Interviewer: A proline flanked by two histidines marks a loop on our target, a bacterial NUDIX hydrolase, and an 88-residue minibinder is designed to sit against it.

The target: MYRKKRALIIVDHGSSFKEANDMLIEIADMVRQSSKGEIDIVKHAHMELAKPTISEAFNASVAEGAEEIIVHPYFLSPGMHSKEDIPNMVKEAARKHPHITYTITEPLGIHPKIIDVVLDRVVKADR

The starting binder: GLSYRERYELLSEEEQERHYPAAVAASILLVAESNEKRVEALETLIALFRAGGMSPEVVQIVREMAEEAREKVDDPPEEFEELFELLQ

In silico complex, binder last:
């Protein structure tokens, strides 16, 4: 029974500071562990300032057999990066791949689970 | 000009579905970073062509993708030449 292989690419802006870039790696690892096999490939990427780039992660996903690529902008809110830059970079990466399907999700934005994190941080500050 | 994706999208839906496995293998070949993966993709393309051929438009796209992939490799697998001979 055939099922298309799915990749997720989690994208941030990128940073010259290693610790900031390492956070995205850890986020991708946590997503991979939590996906319960619903996502076959999970990668991170940076728009600039660090490797891998969006193009590099896209191509690596294709090389691993991805047929569907989901790109998630790891930003708190919509902006030019999530509305224009990332879509354009993903479109360019896809130009050489005849039938790769891709989607770009909304950024993190407003979500009850984000509020849970905020409140957890508030509780820990009291301690 | 048009990209490989744009040229492929000009095919009918029936032709796109028929050649889907070839499009996947050609894409893997194009971005592969090891000769092991290149050989696997090349062998898949060779097998697909021998099993049912490819329409002239798909042959052009696959040939160009394979040529681009070969140009990136210092010591390309001989299966590249086998594929090119089949596709002419």
């Amino acid at each position: 029974m055939y099922r298309k292989k799915r990749a997720l690419i989690i994208v941030d802006h990128g940073s010259s500071f290693k610790e900031a870039n390492d956070m995205l790696i850890e986020i991708a690892d946590m997503v991979r562990q939590s996906s319960k096999g619903e996502i076959d490939i999970v990668k991170h990427a940076h728009m600039e300032l660090a490797k891998p780039t969006i193009s590099e992660a896209f191509n690596a996903s294709v090389a691993e057999g991805a047929e569907e690529i989901i790109v998630h902008p790891y930003f708190l809110s919509p902006g030019m990066h999530s509305k224009e830059d990332i879509p354009n970079m993903v479109k360019e990466a896809a130009r050489k791949h005849p039938h790769i399907t891709y989607t770009i999700t909304e950024p993190l934005g407003i979500h009850p689970k984000i509020i849970d994190v905020v409140l957890d941080r508030v509780v820990k500050a009291d301690r | 000009g048009l990209s490989y994706r744009e040229r492929y999208e000009l095919l009918s839906e029936e032709e796109q579905e028929r050649h889907y496995p070839a499009a996947v293998a050609a894409s893997i070949l194009l971005v592969a970073e090891s000769n092991e993966k290149r050989v696997e993709a090349l062998e898949t393309l060779i097998a697909l062509f021998r099993a049912g051929g490819m329409s002239p438009e798909v042959v052009q796209i696959v040939r160009e993708m394979a040529e681009e992939a070969r140009e990136k490799v210092d010591d390309p697998p001989e299966e590249f030449e086998e594929l090119f001979e089949l596709l002419q």

How does the binder meet that loop?

Designer: Its first helix lies along the target's Ala94 to Ile100, while its second runs past His97 and His99 toward Glu67 and Val62. Every structure and outcome here is computed, and none is confirmed by experiment. Each variant is compared with the incumbent, the best design so far.

Interviewer: Take the binder's alanine 51 to glutamate, in the third helix, where it has no lasting target contact.

Designer: Predicted affinity is about the same, so the swap is dropped. The glutamate finds no partner either.

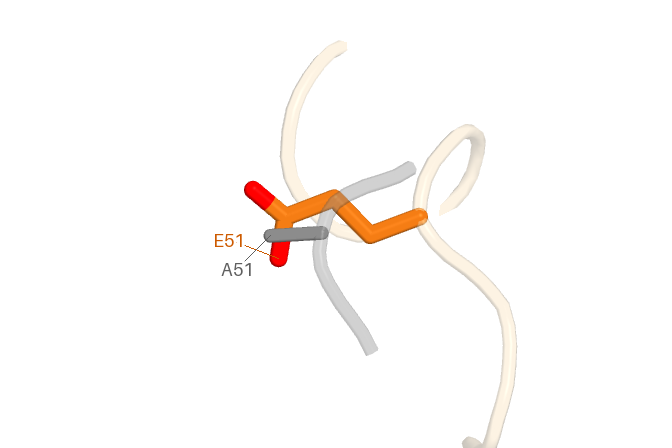
Alanine 51 to glutamate, with no target residue near enough to draw; close-ups show old side chains gray, new ones orange and target residues blue. Dashes in these pictures mark polar contacts in a single prediction; the text counts only contacts that most of the models share.

Interviewer: Isoleucine 61, in the fourth helix, grazes the target's Pro98. What about isoleucine 61 to tyrosine?

Designer: The modelled interaction gets weaker. The ring does rest on Pro98, but the binder's Ala23 loses that proline, and its Ser3 and Glu6 lose their polar bonds to the target's Arg95. The added bulk may push neighbors out of place.

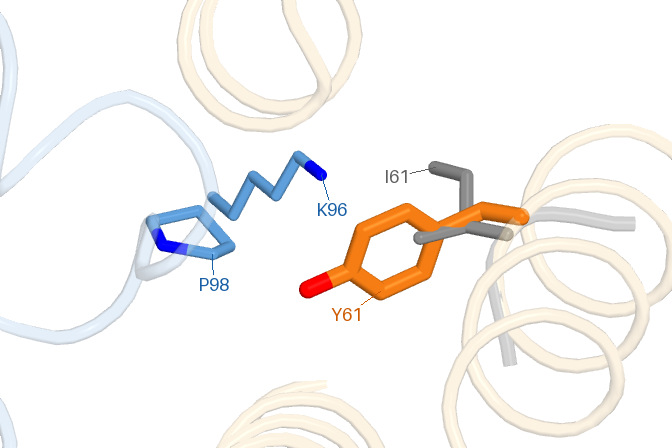
Isoleucine 61 to tyrosine, beside the target's Lys96 and Pro98.

Interviewer: And arginine 5 to tyrosine? This first-helix arginine lies along the target's Ala94, Arg95, His97 and Pro98, and hydrogen bonds to the backbone of Arg95, His97 and Ile100.

Designer: Predicted binding is far weaker, and the complex has no reliable arrangement. A rigid ring probably cannot replace a long, flexible side chain that offers hydrogen bonds to backbone carbonyls.

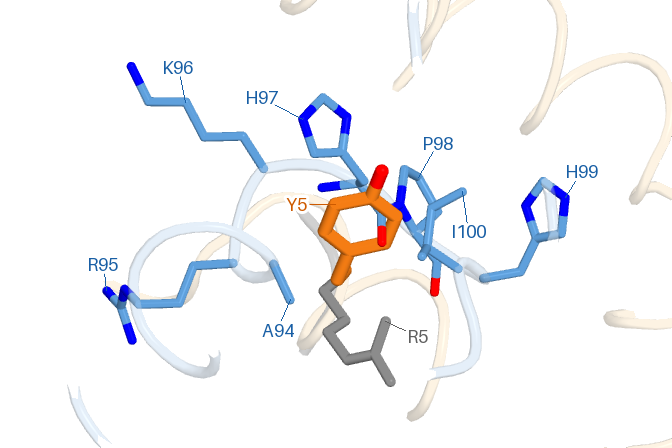
Arginine 5 to tyrosine, overlaid on the incumbent's pose, with the target's Ala94 through Ile100.

Interviewer: In the second helix, tyrosine 20 touches the target's Lys4 and His99 and hydrogen bonds to Glu67. How does tyrosine 20 to arginine fare?

Designer: Predicted affinity rises, and this becomes the incumbent. The arginine forms a salt bridge with Glu67, hydrogen bonds to the target's Tyr2 and stays against His99. The binder's Val24 now meets Glu67 too, though its Arg5 slips off Pro98. A positive charge likely suits that acidic neighbor better than a neutral hydroxyl does.

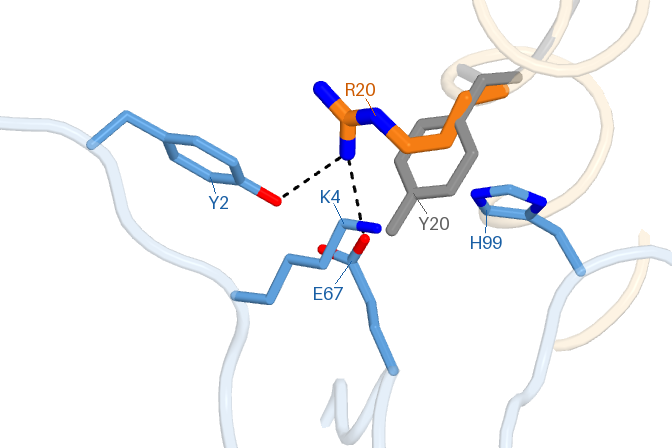
Tyrosine 20 to arginine, among the target's Tyr2, Lys4, Glu67 and His99.

Interviewer: What of glycine 1 to tyrosine, at the binder's tip, which only brushes the target's Arg95?

Designer: There is no real change in predicted binding, and the glycine stays. The ring settles on nothing, perhaps because the chain end is mobile.

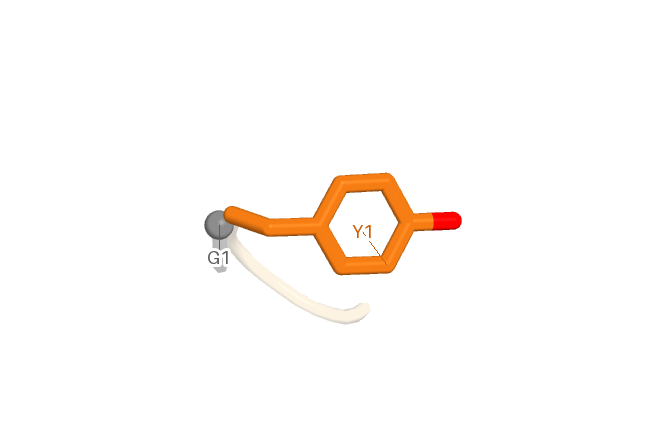
Glycine 1 to tyrosine, with no target residue in drawing range.

Interviewer: Consider arginine 5 to threonine. The arginine keeps its backbone bonds and now lies against the target's Ala94, Arg95 and Tyr102.

Designer: The modelled interaction gets much weaker. Threonine hydrogen bonds to the backbone of Ala94, Arg95 and His97, but misses Ile100 and Tyr102. Reach seems to matter as well as polarity.

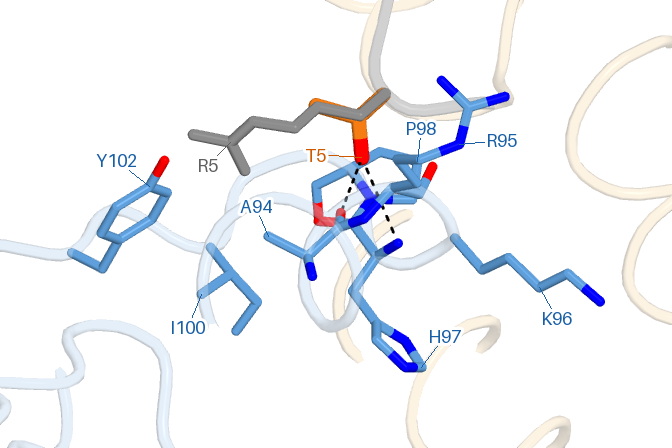
Arginine 5 to threonine, near the target's Ala94, Arg95, His97, Ile100 and Tyr102.

Interviewer: Serine 3, just before the first helix, touches the target's Arg95 and hydrogen bonds to its backbone. What does serine 3 to tryptophan do?

Designer: Predicted affinity falls sharply, leaving no trustworthy docking. The hydroxyl is gone, and the large indole probably lacks room so near the target's main chain.

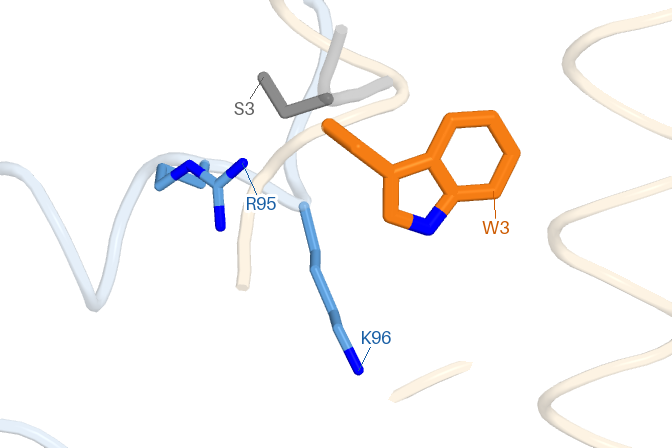
Serine 3 to tryptophan, overlaid on the incumbent's pose, by the target's Arg95 and Lys96.

Interviewer: Then leucine 30 to glutamate, where the second helix leans on the target's Lys96?

Designer: Predicted binding is far weaker, and the binder's placement becomes uncertain. A salt bridge might look attractive, but the binder's Glu68 already supplies one. Leucine probably serves by covering the lysine's hydrocarbon stem, a poor job for a carboxylate.

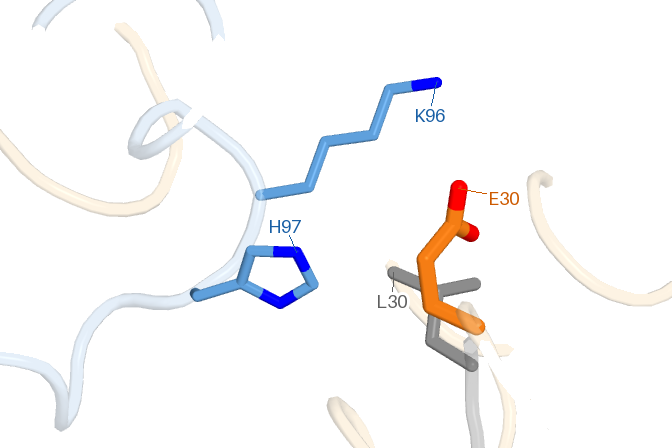
Leucine 30 to glutamate, next to the target's Lys96 and His97.

Interviewer: One variant combines arginine 5 to glutamate, histidine 19 to phenylalanine and isoleucine 28 to alanine. Arg5 grips the loop, His19 has no regular target partner, and Ile28 skims the target's Val62, Ala63 and Gly65.

Designer: The modelled interaction gets far weaker, with no dependable pose. Losing Arg5 is a plausible cause, given the earlier swaps there, but this variant cannot apportion the blame.

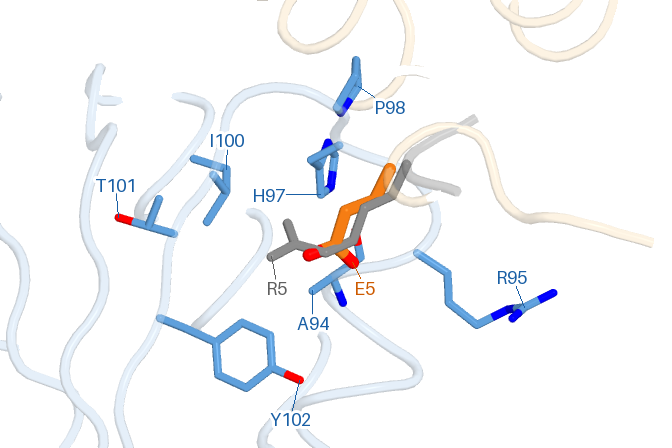
Arginine 5 to glutamate, with target residues including Ala94, Arg95, His97, Ile100 and Tyr102.

Interviewer: How about serine 27 to alanine? This second-helix serine sits against the target's His97 and hydrogen bonds to it.

Designer: Predicted affinity falls steeply, and no convincing complex emerges. Only a hydroxyl is removed, which suggests that its bond to the histidine helps locate the helix.

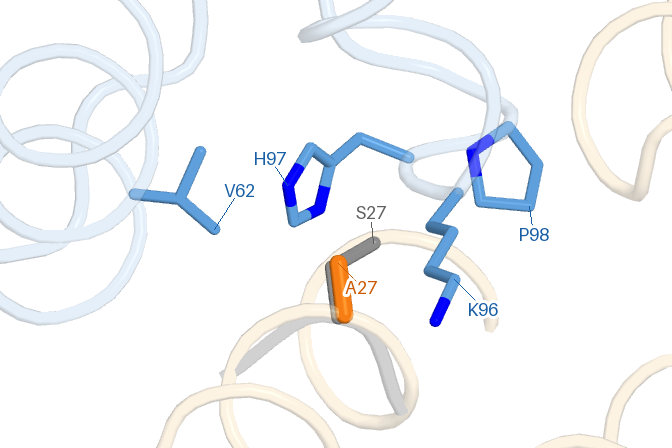
Serine 27 to alanine, near the target's Val62, Lys96, His97 and Pro98.

Interviewer: Now valine 24 to arginine, lysine 37 to alanine and phenylalanine 84 to leucine, together. Val24 touches the target's Glu67, while the others, in the third and fifth helices, make no sustained target contact.

Designer: Predicted binding is much stronger, and all three swaps enter the incumbent. Arg24 forms a salt bridge with the target's Glu67, hydrogen bonds to the Gly65 backbone and lies against His99. The binder's Arg20 trades its Glu67 bridge for a bond to the His99 backbone. Its Ser27 also bonds to His99, and its Arg5 regains Pro98, though its Tyr8 leaves His99. Arg24 is the likeliest contributor, as the other new residues stay off the target, but it is not isolated here.

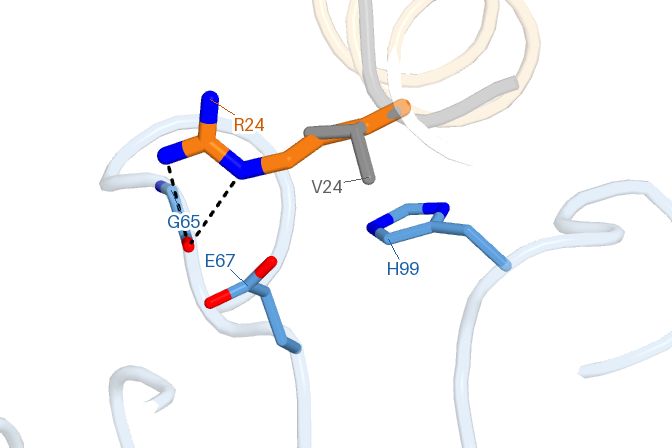
Valine 24 to arginine, facing the target's Gly65, Glu67 and His99.

Interviewer: And valine 73 to serine, in a binder loop that makes no consistent target contact?

Designer: Predicted affinity holds level, so the valine remains. The serine does not engage the target either.

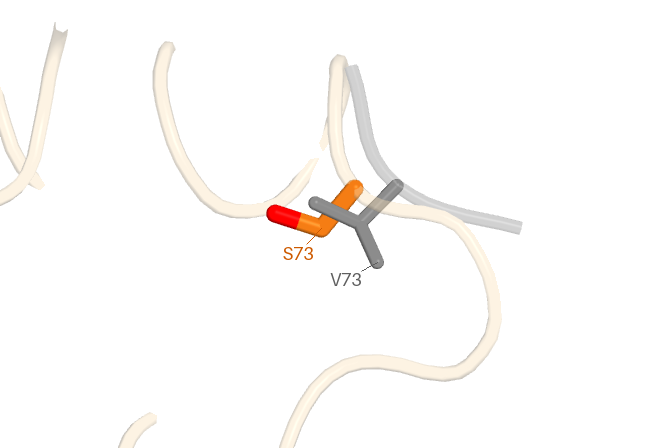
Valine 73 to serine, with no target residue close enough to show.

Interviewer: What about arginine 5 to glutamate alone? The arginine spans the target's Ala94, Arg95, Pro98 and Tyr102, with its backbone bonds intact.

Designer: The modelled interaction gets much weaker. Glutamate keeps Ala94, Arg95 and the main-chain bond to Arg95, but loses Pro98, Tyr102 and the bonds to His97 and Ile100. It is shorter, and a carboxylate cannot donate hydrogen bonds to carbonyls.

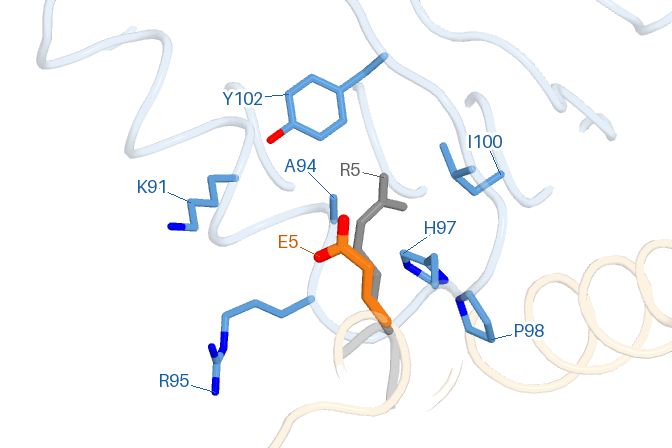
Arginine 5 to glutamate, amid the target's Lys91, Ala94, Arg95, His97, Pro98, Ile100 and Tyr102.

Interviewer: Arginine 24 engages the target's Gly65, Glu67 and His99. What follows from arginine 24 to glutamate?

Designer: A large fall in predicted affinity. His99 is still touched, but the Gly65 bond disappears and a negative charge now sits beside Glu67. Repulsion in place of a salt bridge is the likely cost.

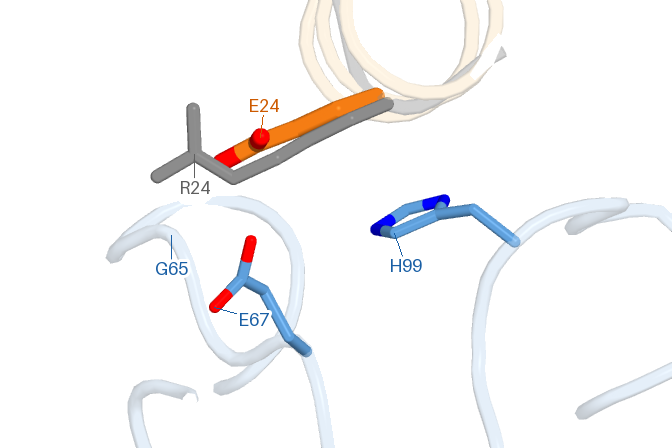
Arginine 24 to glutamate, with the target's Gly65, Glu67 and His99.

Interviewer: Try alanine 23 to methionine, where the second helix meets the target's Pro98 and His99.

Designer: Predicted binding is essentially unchanged, and the alanine stays. Methionine touches the same residues while the binder's Met65 loses Pro98, so one contact may simply replace another.

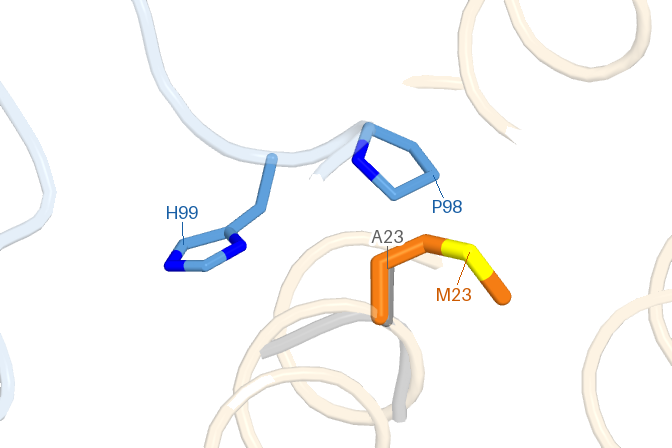
Alanine 23 to methionine, against the target's Pro98 and His99.

Interviewer: In the first helix, tyrosine 4 rests on the target's Lys96 and shares a main-chain hydrogen bond with Arg95. What does tyrosine 4 to isoleucine bring?

Designer: The modelled interaction gets weaker. Isoleucine touches Lys96 and Pro98, but the main-chain bond goes, as do the polar links from the binder's Ser3 and Glu6 to Arg95. The branched side chain may seat the helix differently.

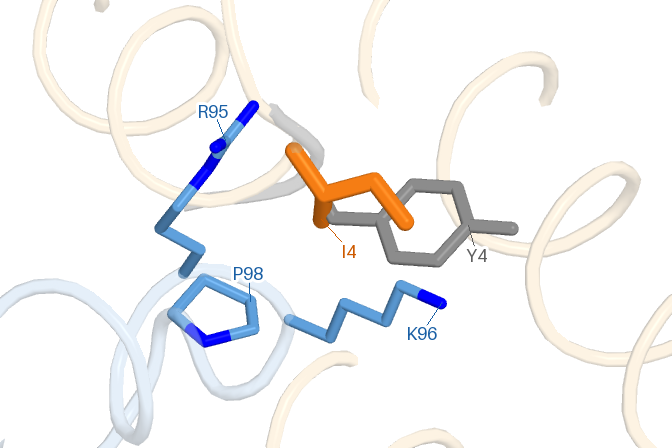
Tyrosine 4 to isoleucine, by the target's Arg95, Lys96 and Pro98.

Interviewer: And tyrosine 4 to alanine, from the same contacts?

Designer: Here predicted affinity falls a long way. Alanine still meets Lys96, but the main-chain bond is lost, and the binder's Arg20 and Ser27 lose their hydrogen bonds to the target's His99. Both swaps suggest that the broad ring steadies the binder's seating.

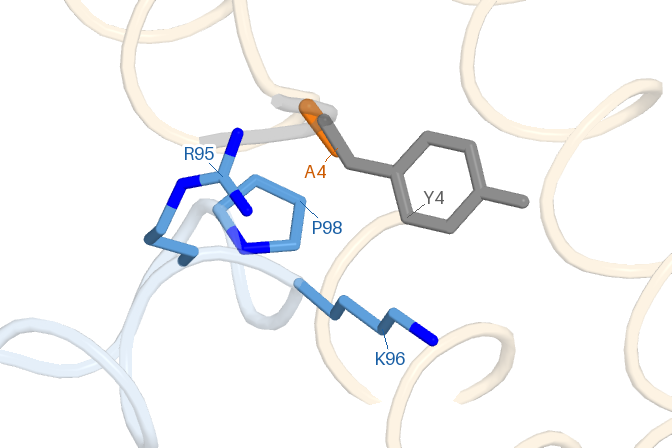
Tyrosine 4 to alanine, by the target's Arg95, Lys96 and Pro98.

Interviewer: Take glutamate 6 to tyrosine, arginine 24 to lysine and serine 27 to arginine as a set. Glu6 forms a salt bridge with the target's Arg95, Arg24 engages Gly65, Glu67 and His99, and Ser27 bonds to His97 and His99.

Designer: Predicted binding is far weaker, without a credible docked structure. The set removes the Glu6 salt bridge and puts a long side chain in the serine's snug spot. Either could hurt, but no swap can be singled out.

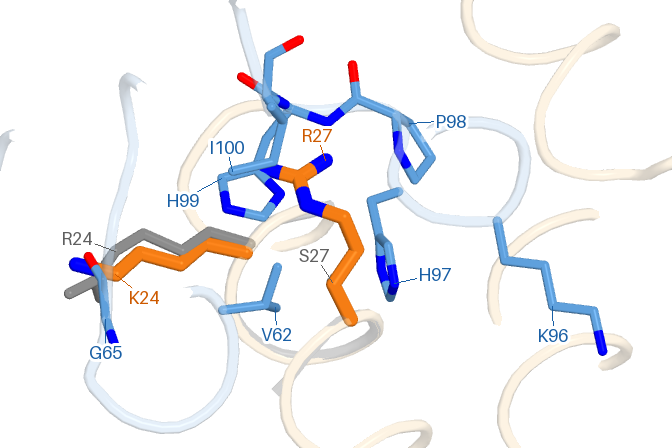
Serine 27 to arginine and arginine 24 to lysine, overlaid on the incumbent's pose, near the target's Val62, Gly65 and Lys96 through Ile100.

Interviewer: What about arginine 24 to lysine by itself, starting from those same Gly65, Glu67 and His99 contacts?

Designer: The modelled interaction gets stronger, making this the incumbent. Lysine keeps all those contacts, including the salt bridge, and the binder's Ile28 settles against the target's Val62. The slimmer side chain may let the helix sit closer. This also points to the other swaps as the trouble in the preceding set.

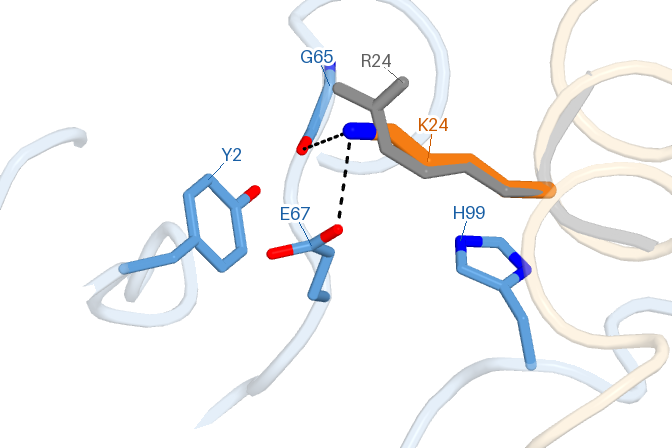
Arginine 24 to lysine, with the target's Tyr2, Gly65, Glu67 and His99.

Interviewer: Which design comes out best overall?

Designer: That one, with a confidently modelled interface and far stronger predicted binding than the start. It carries tyrosine 20 to arginine, valine 24 to lysine, lysine 37 to alanine and phenylalanine 84 to leucine.

Its sequence: GLSYRERYELLSEEEQERHRPAAKAASILLVAESNEARVEALETLIALFRAGGMSPEVVQIVREMAEEAREKVDDPPEEFEELLELLQ

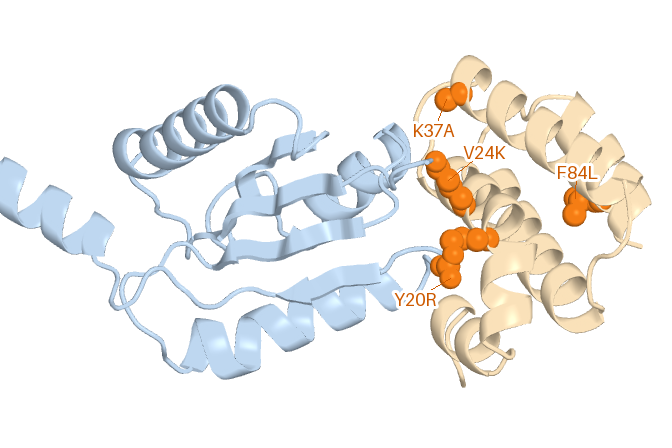
The final complex, target pale blue and binder pale orange, with side chains that differ from the start as orange spheres.

Interviewer: So what does this target want from a binder?

Designer: The predictions favor a close grip on the target's Ala94 to Ile100. On the binder, that means a long hydrogen-bond donor at Arg5, small hydroxyl side chains at Ser3 and Ser27, and a broad ring at Tyr4 and a nonpolar Leu30 against the target's Lys96. The binder's Glu6 and Glu68 pair with the target's Arg95 and Lys96, and its Ile28 and Val31 cover Val62, though none of these is tested alone.

Near the target's Glu67 and His99, the predictions favor positive side chains: arginine at binder position 20, despite the target's nearby Lys4, and lysine ahead of arginine at 24. They disfavor acids at binder positions 5, 24 and 30, bulky rings at 3, 5 and 61, and trimming 4, 5 or 27. Extra bulk at 23 brings no predicted gain, nor do single swaps away from the interface.